User: The target is a DUF4352 domain-containing protein from Kocuria. Where does this nanobody sit on it?

Target sequence: MAAGSDERVLTFAVKDIEVDPACTGEFAGEPEVGHFVAVDIEAETAAQPTFDEAMQGQDYQFNPFSWKFIDANGTTANSVTSDGTYSCFSEAETLPDMIGAAERVTGKLVLDIPTTEGILVYEDPISGTAWEWNIPA

Starting nanobody: QVQLVESGGGLVQSGDSLRLSCTASGRLSEFYKMGWYRQAPGKRRELVADIFLSGSRIYADSVKGRFTISRDNTKDTVYLQMNSLKPEDTAVYYCNALGLDTGVYYWGKGTQVTVSS

Backbone model:
């Protein structure tokens, strides 16, 4: 899987992308948009003071509103999140919401996309840099 | 611009109940979800409960069956009813909201809950 980097904030890798994963959360819901996609992420944040200077004292978040899905026809999905994306996996499997300086985290991020073929895009709100992955991988 | 103000924390005995409140300076309909995180000394801030604009609710495994999240849209307030409190529930509890359409996270300043054995 392709990796991403903002040298002043974090380095991350998408280790796996699974369409229609088997949810393990106790009260796992169903997709509202179409299909759950689990993105397995490993990330490592910069140490101080570089991290705080870039983040202005805030923690890093893989904000769900920073993700997009572009289908095989070139159409950008209206939404890639739904209530069920937050409950598909247990806490232990889920990527932490907040990542501080000098941390290394692993876990799953879940999205809800309308079709099973296209391009998943993450645009880092700090740098404006974007990364892309094919679906299916 | 949006402010979240928590209240209701305090010192209680094991087995007691508390109700936390979080009042927003704007309307609750402005948020995709609101909820509670907590942070114990030396630990990462962790999700406790969320309530979505739709009315759906999510709870951390450690609090299921004991805690209930609810809201009152007329008061722009979200509540966390904490029953059967345990010493391991001791933490600072933070109100959190995710802005609808903006994707901006808002945080309260937190309220301390301490549960003695």
């Amino acid at each position: 899987m392709a990796a991403g980097s903002d040298e002043r904030v974090l380095t991350f890798a998408v280790k796996d992308i699974e369409v229609d994963p088997a949810c393990t959360g106790e009260f796992a819901g169903e997709p509202e948009v179409g299909h759950f996609v689990a993105v397995d992420i490993e990330a490592e944040t910069a140490a101080q003071p570089t991290f705080d200077e870039a983040m202005q004292g805030q923690d890093y978040q893989f904000n769900p509103f920073s993700w997009k899905f572009i289908d095989a026809n070139g159409t950008t999905a209206n939404s890639v999140t739904s209530d069920g994306t937050y409950s598909c996996f247990s806490e232990a499997e889920t990527l932490p919401d907040m990542i501080g300086a000098a941390e290394r985290v692993t876990g799953k991020l879940v999205l809800d996309i309308p079709t099973t073929e296209g391009i998943l895009v993450y645009e880092d709100p700090i740098s404006g840099t974007a990364w892309e992955w094919n679906i299916p991988a | 611009q949006v402010q979240l103000v928590e209240s209701g924390g305090g010192l209680v005995q094991s087995g007691d109940s508390l109700r936390l409140s979080c009042t927003a300076s704007g309307r609750l309909s402005e948020f995709y979800k609101m909820g509670w995180y907590r942070q114990a000394p030396g630990k990462r801030r962790e999700l406790v409960a969320d309530i979505f604009l739709s009315g759906s609710r999510i709870y951390a495994d450690s609090v299921k069956g004991r805690f209930t999240i609810s809201r009152d849209n007329t008061k722009d307030t979200v509540y966390l009813q904490m029953n059967s409190l345990k010493p391991e529930d001791t933490a600072v509890y933070y109100c959190n909201a995710l802005g609808l359409d903006t994707g901006v996270y808002y945080w309260g300043k937190g309220t301390q809950v301490t549960v003695s054995s």

Expert: The site includes the target's helical residues F65, D83 and Y86, loop residues Q61, N63, D97 and M98, and strand residue E103. Numbering is sequential along each chain, without an antibody scheme. All structures and binding effects here are computed predictions rather than measurements.

User: The starting nanobody is the current lead. What do Y32→A, F52→G and I58→G do to it?

Expert: Y32 in CDR1 hydrogen-bonds to target D83 and lies against Y86. In CDR2, F52 rests on both, while I58 grazes target Y86 and S87. Predicted affinity falls. The variant has no reliable placement, plausibly because two aromatic rings are gone.

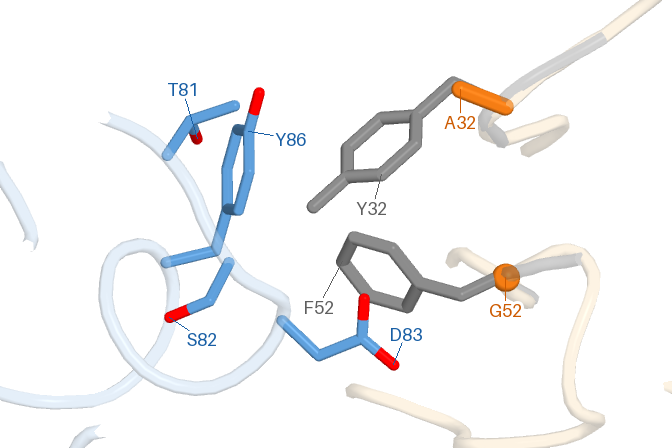
Y32→A and F52→G overlaid on the lead's pose, with old side chains gray, new ones orange and target T81, S82, D83 and Y86 blue. Here and below, any dashes link polar atoms that lie close in one sampled model; the description keeps to bonds found in a majority of the models.

User: What about F52→M, D101→I and Y105→F?

Expert: F52 covers target D83 and Y86. In CDR3, D101 has no steady partner and Y105 leans on target Q61. The predicted effect is negative. The pose is uncertain, and no single mutation can be blamed.

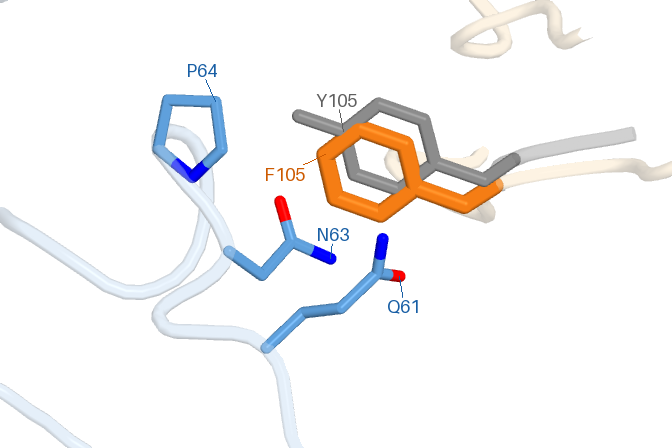
Y105→F beside target Q61, N63 and P64.

User: And G103→T alone?

Expert: G103 in CDR3 hydrogen-bonds through its backbone to target N63. Threonine is expected to hurt. Its contacts are unresolved, but a branched side chain may crowd this close approach.

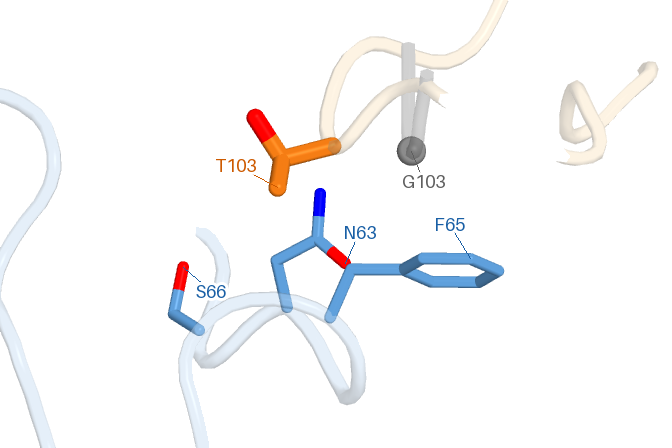
G103→T overlaid on the lead's pose, near target N63, F65 and S66.

User: Suppose a round combines F52→Y, S54→K and S56→R.

Expert: Both CDR2 serines hydrogen-bond to target D83, which F52 also touches. This variant is predicted to bind more weakly and has no dependable pose. Positive charges might seem suited to an aspartate, but long side chains probably cannot reproduce the geometry of short hydroxyl donors.

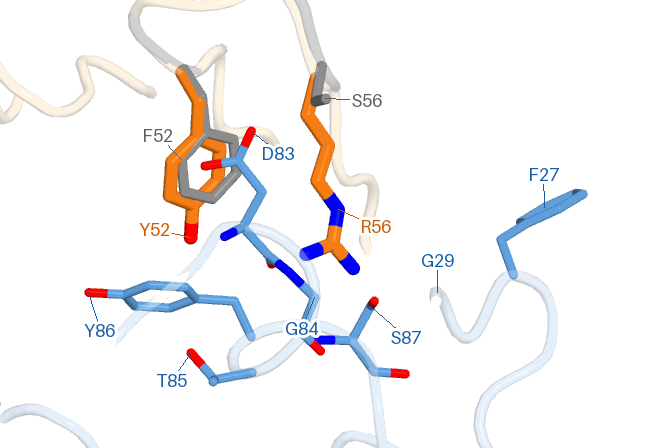
S56→R and F52→Y overlaid on the lead's pose, around target F27, D83, Y86 and S87.

User: How does G103→N fare?

Expert: It replaces the glycine whose backbone bonds to target N63. Predicted affinity is lower, with no clear binding arrangement. Asparagine can adopt some glycine-like backbone shapes, so lack of room may be the problem.

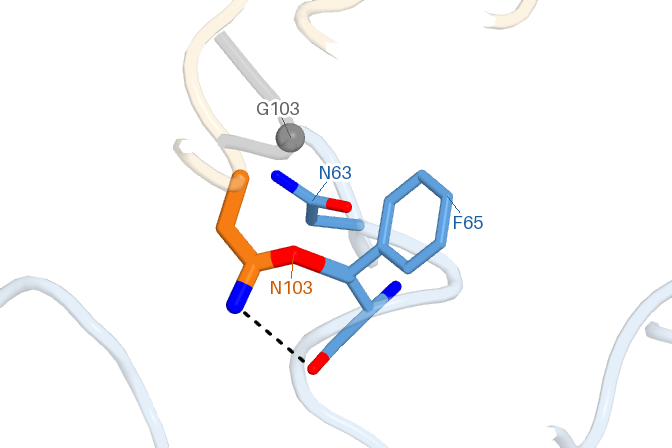
G103→N beside target N63 and F65.

User: What does G99→D do?

Expert: G99 in CDR3 only brushes target F65. The mutation is expected to hurt. No new contacts can be assigned, and the old one explains little. The loop may need glycine's flexibility.

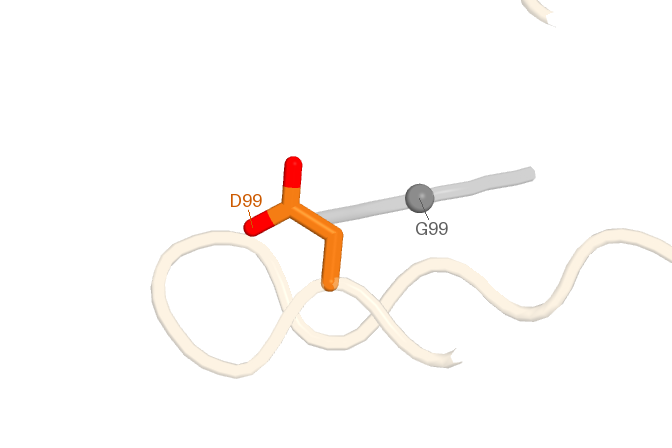
G99→D, with no target residue near enough to draw.

User: And Y32→R?

Expert: Y32 bonds to both the backbone and side chain of target D83 and rests on Y86. Predicted affinity falls, and the placement becomes unreliable. Arginine's charge apparently cannot make up for losing the aromatic ring.

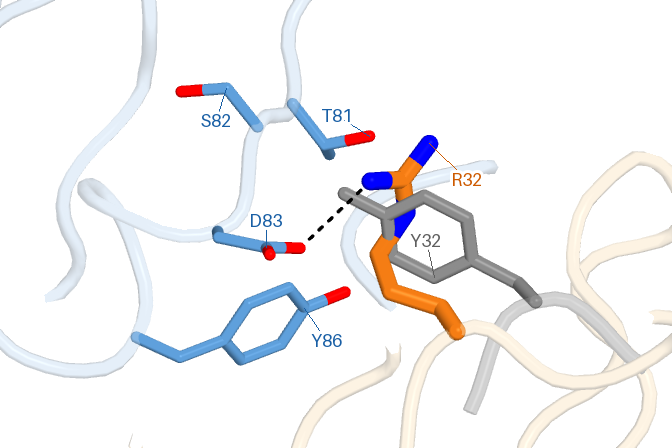
Y32→R among target T81, S82, D83 and Y86.

User: What happens with K33→D, D101→L and G103→A?

Expert: K33 in CDR1 lies against target Y86, D101 lacks a regular contact, and G103 bonds to target N63. The predicted effect is negative, leaving the interface undefined. An acid facing this acidic site or a methyl at position 103 could be responsible.

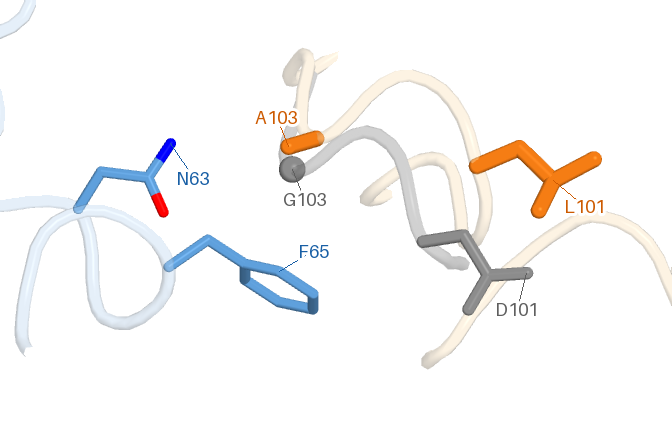
G103→A and D101→L overlaid on the lead's pose, near target N63 and F65.

User: How about F52→R, S54→N and Y105→F?

Expert: F52 contacts target D83 and Y86, S54 bonds to that aspartate, and Y105 meets target Q61. Predicted affinity is lower. No trustworthy pose emerges. Disruption around target D83 is plausible, though the mutations' effects cannot be separated.

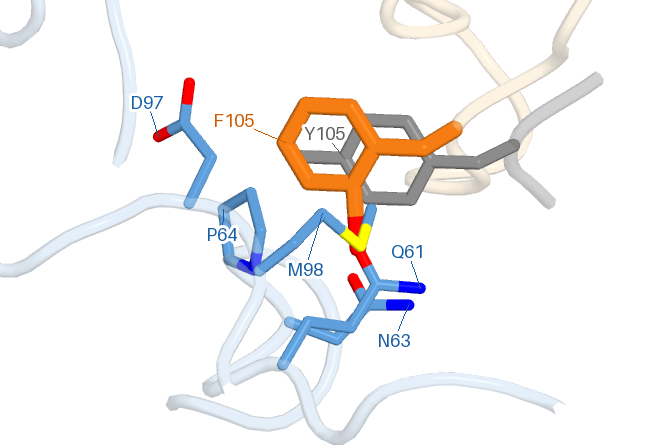
Y105→F with target Q61, N63, P64, D97 and M98.

User: What about Y32→M alone?

Expert: This replaces the tyrosine engaging target D83 and Y86. The variant is predicted to bind more weakly. Its contacts are uncertain, but a flexible hydrophobic chain seems a poor substitute for a flat ring.

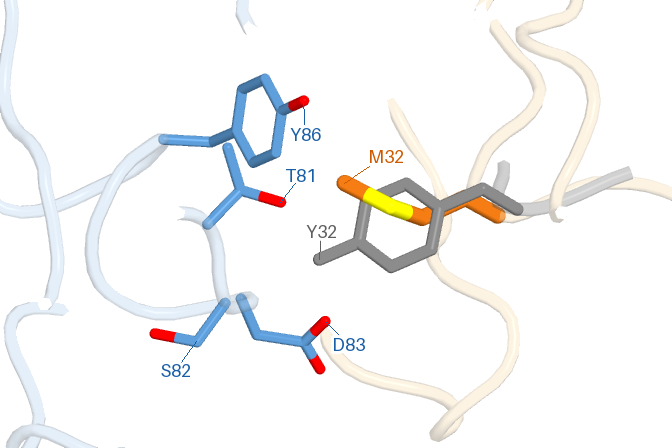
Y32→M near target T81, S82, D83 and Y86.

User: And K33→Y?

Expert: The lysine rests against target Y86. Tyrosine is expected to hurt, and yields no settled pose. Its ring may be too bulky here, or the lost charge may matter.

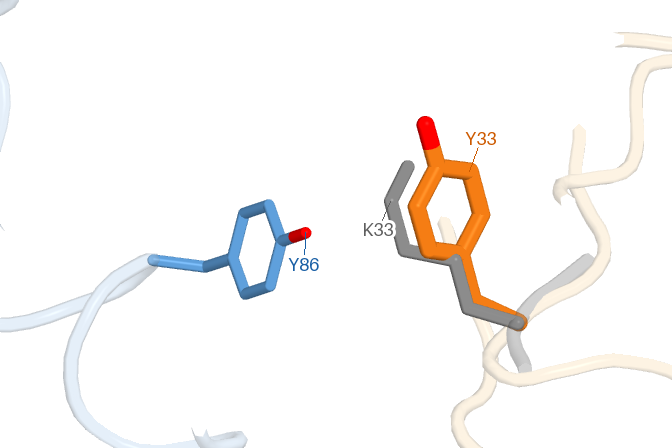
K33→Y beside target Y86.

User: What does K33→R give?

Expert: It keeps the positive charge of the lysine touching target Y86. Predicted affinity falls, again without a reliable placement. Charge alone therefore seems insufficient, and lysine's slender shape may fit better than either broader replacement.

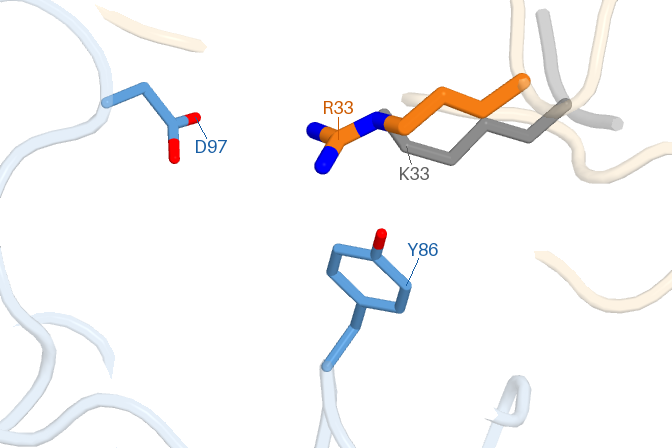
K33→R near target Y86 and D97.

User: What about Y32→F, F52→H and G99→Y together?

Expert: Y32 and F52 both engage target D83 and Y86, while G99 skims target F65. The predicted effect is negative. The new contacts are unclear, so the cause could be the missing hydroxyl at 32, the more polar ring at 52 or the bulk at 99.

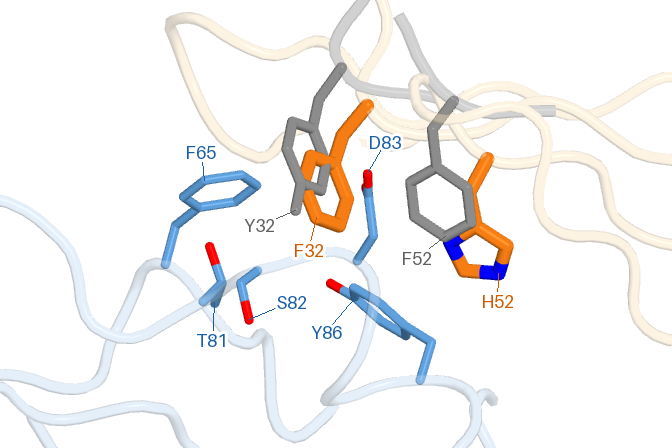
Y32→F and F52→H with target F65, T81, S82, D83 and Y86.

User: And I58→N, G103→L and Y105→H?

Expert: I58 lightly touches target Y86 and S87, G103 bonds to target N63, and Y105 sits against target Q61. Predicted affinity is lower, and the complex is poorly defined. Crowding at 103 would fit the earlier single mutations, although this round does not isolate it.

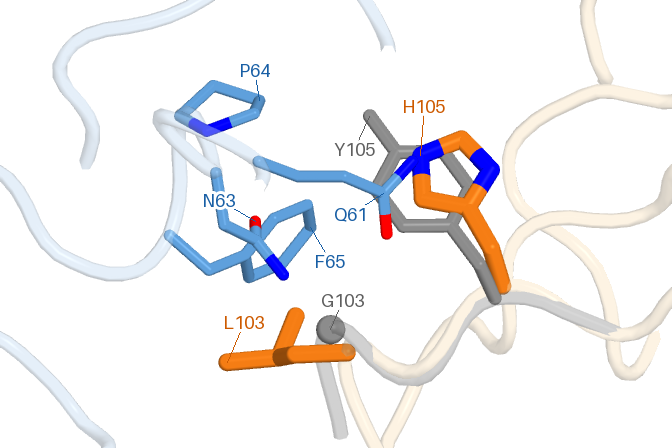
G103→L and Y105→H overlaid on the lead's pose, near target Q61, N63, P64 and F65.

User: How does I58→L fare?

Expert: I58 sits at the interface edge, just reaching target Y86 and S87. The variant is predicted to bind more tightly and replaces the starting design as the current lead. L58 only grazes target Y86, so contacts do not explain the gain. Leucine's different branching may let CDR2 settle more comfortably.

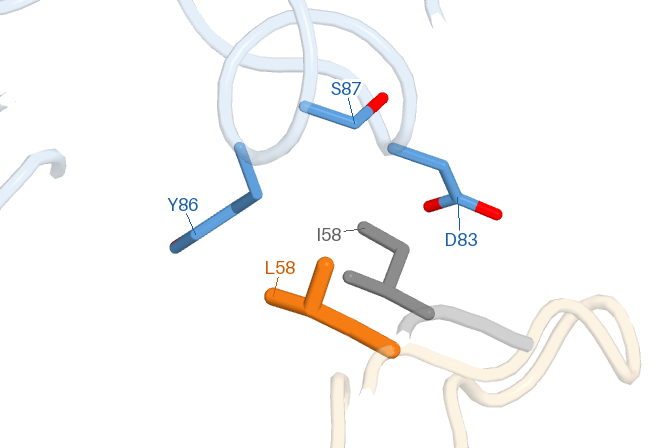
I58→L near target D83, Y86 and S87.

User: With L58 carried forward, what do S56→R, G103→V and Y105→F do?

Expert: S56 bonds to target D83 and G103 to target N63, while Y105 now contacts target Q61 and N63. Predicted affinity falls sharply, so the current lead stays. There is no credible pose, and larger side chains may disrupt both hydrogen-bonding sites at once.

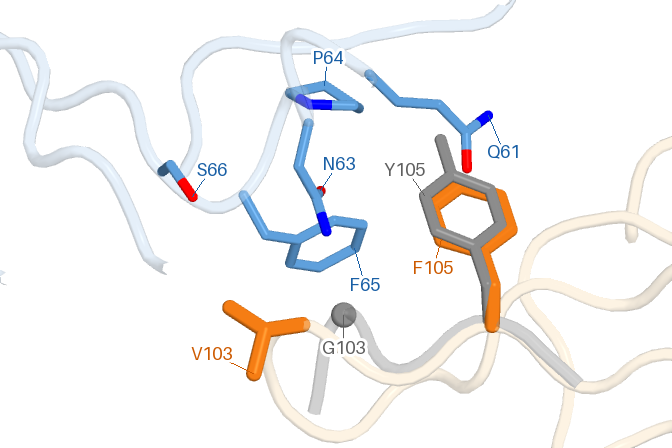
G103→V and Y105→F overlaid on the lead's pose, beside target Q61, N63, P64, F65 and S66.

User: And F52→N alone?

Expert: F52 presses against target D83 and Y86. The predicted effect is strongly negative, and the variant cannot be placed reliably. Small, polar asparagine probably cannot replace the ring's broad packing surface.

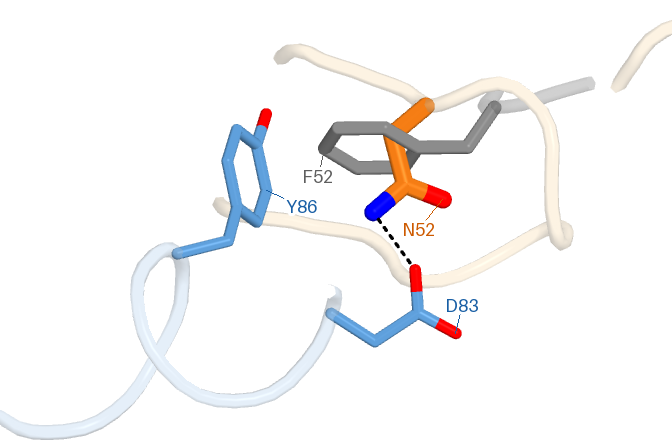
F52→N beside target D83 and Y86.

User: What about E30→D, Y32→F and R57→T?

Expert: E30 in CDR1 and R57 in CDR2 have no lasting target contacts. Y32 hydrogen-bonds to target D83 and lies against Y86. Predicted affinity rises greatly, making this the current lead. F32 gives up those hydrogen bonds and nestles against target T81, S82 and Y86, while D30 and T57 still lack steady partners.

Better ring packing is a possible reason, but indirect effects may contribute, so no mutation gets sole credit. Y32→F also appeared with F52→H and G99→Y, and that loss now seems more likely to stem from one or both of those companions.

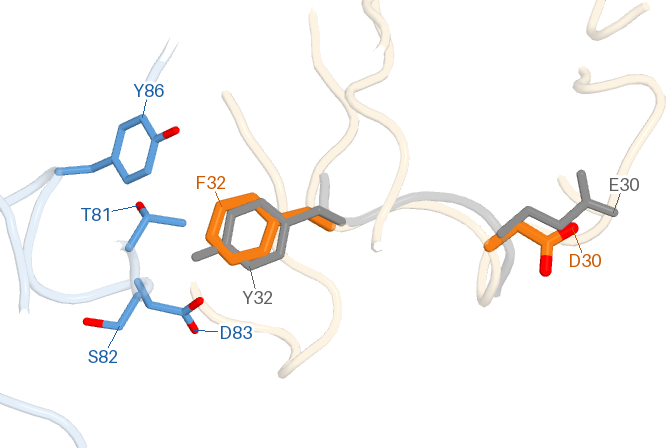
Y32→F and E30→D with target T81, S82, D83 and Y86.

User: Which design is best overall?

Expert: The one carrying E30→D, Y32→F, R57→T and I58→L. Its predicted affinity is far higher than the starting design's, and its interface is modelled with confidence.

Final nanobody: QVQLVESGGGLVQSGDSLRLSCTASGRLSDFFKMGWYRQAPGKRRELVADIFLSGSTLYADSVKGRFTISRDNTKDTVYLQMNSLKPEDTAVYYCNALGLDTGVYYWGKGTQVTVSS

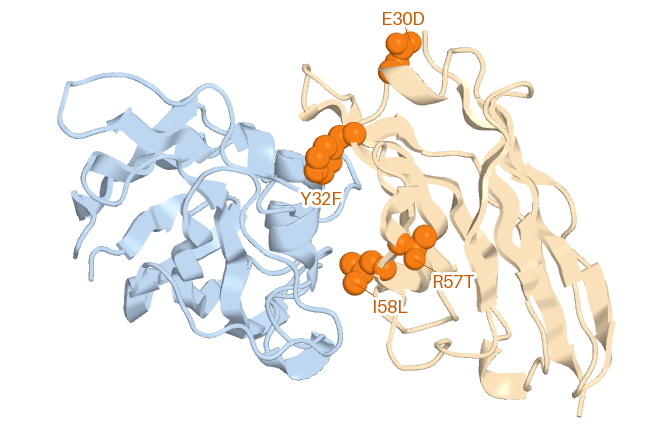
The whole final complex, with the target pale blue, the binder pale orange and side chains that differ from the start as orange spheres.

User: What does this target want from a binder?

Expert: The predictions favor aromatic packing around target Y86 and short hydrogen-bond donors at target D83. The binder supplies these through F32 and F52, with slender K33 alongside, and through S54 and S56, although the serines were only changed in combinations. Leucine is favored over isoleucine at nearby position 58.

In CDR3, they favor glycine at 99 and at 103, whose backbone bonds to target N63. Binder L98 provides a hydrophobic partner for target F65, and Y105 rests on target Q61 and N63.

The modelled interface also uses framework residues that no round varies. Binder Y37 bonds to target D97, W107 covers target M98, and R44 and K64 form salt bridges with target E103 and E26, respectively. Binder D61 makes a backbone hydrogen bond to target E91 despite their like charges.

The predictions argue against removing the rings at binder positions 32 and 52, broadening K33, or adding side chains at 99 and 103. They also discourage placing long cationic residues around target D83 simply to match its charge, since shape appears to matter more there.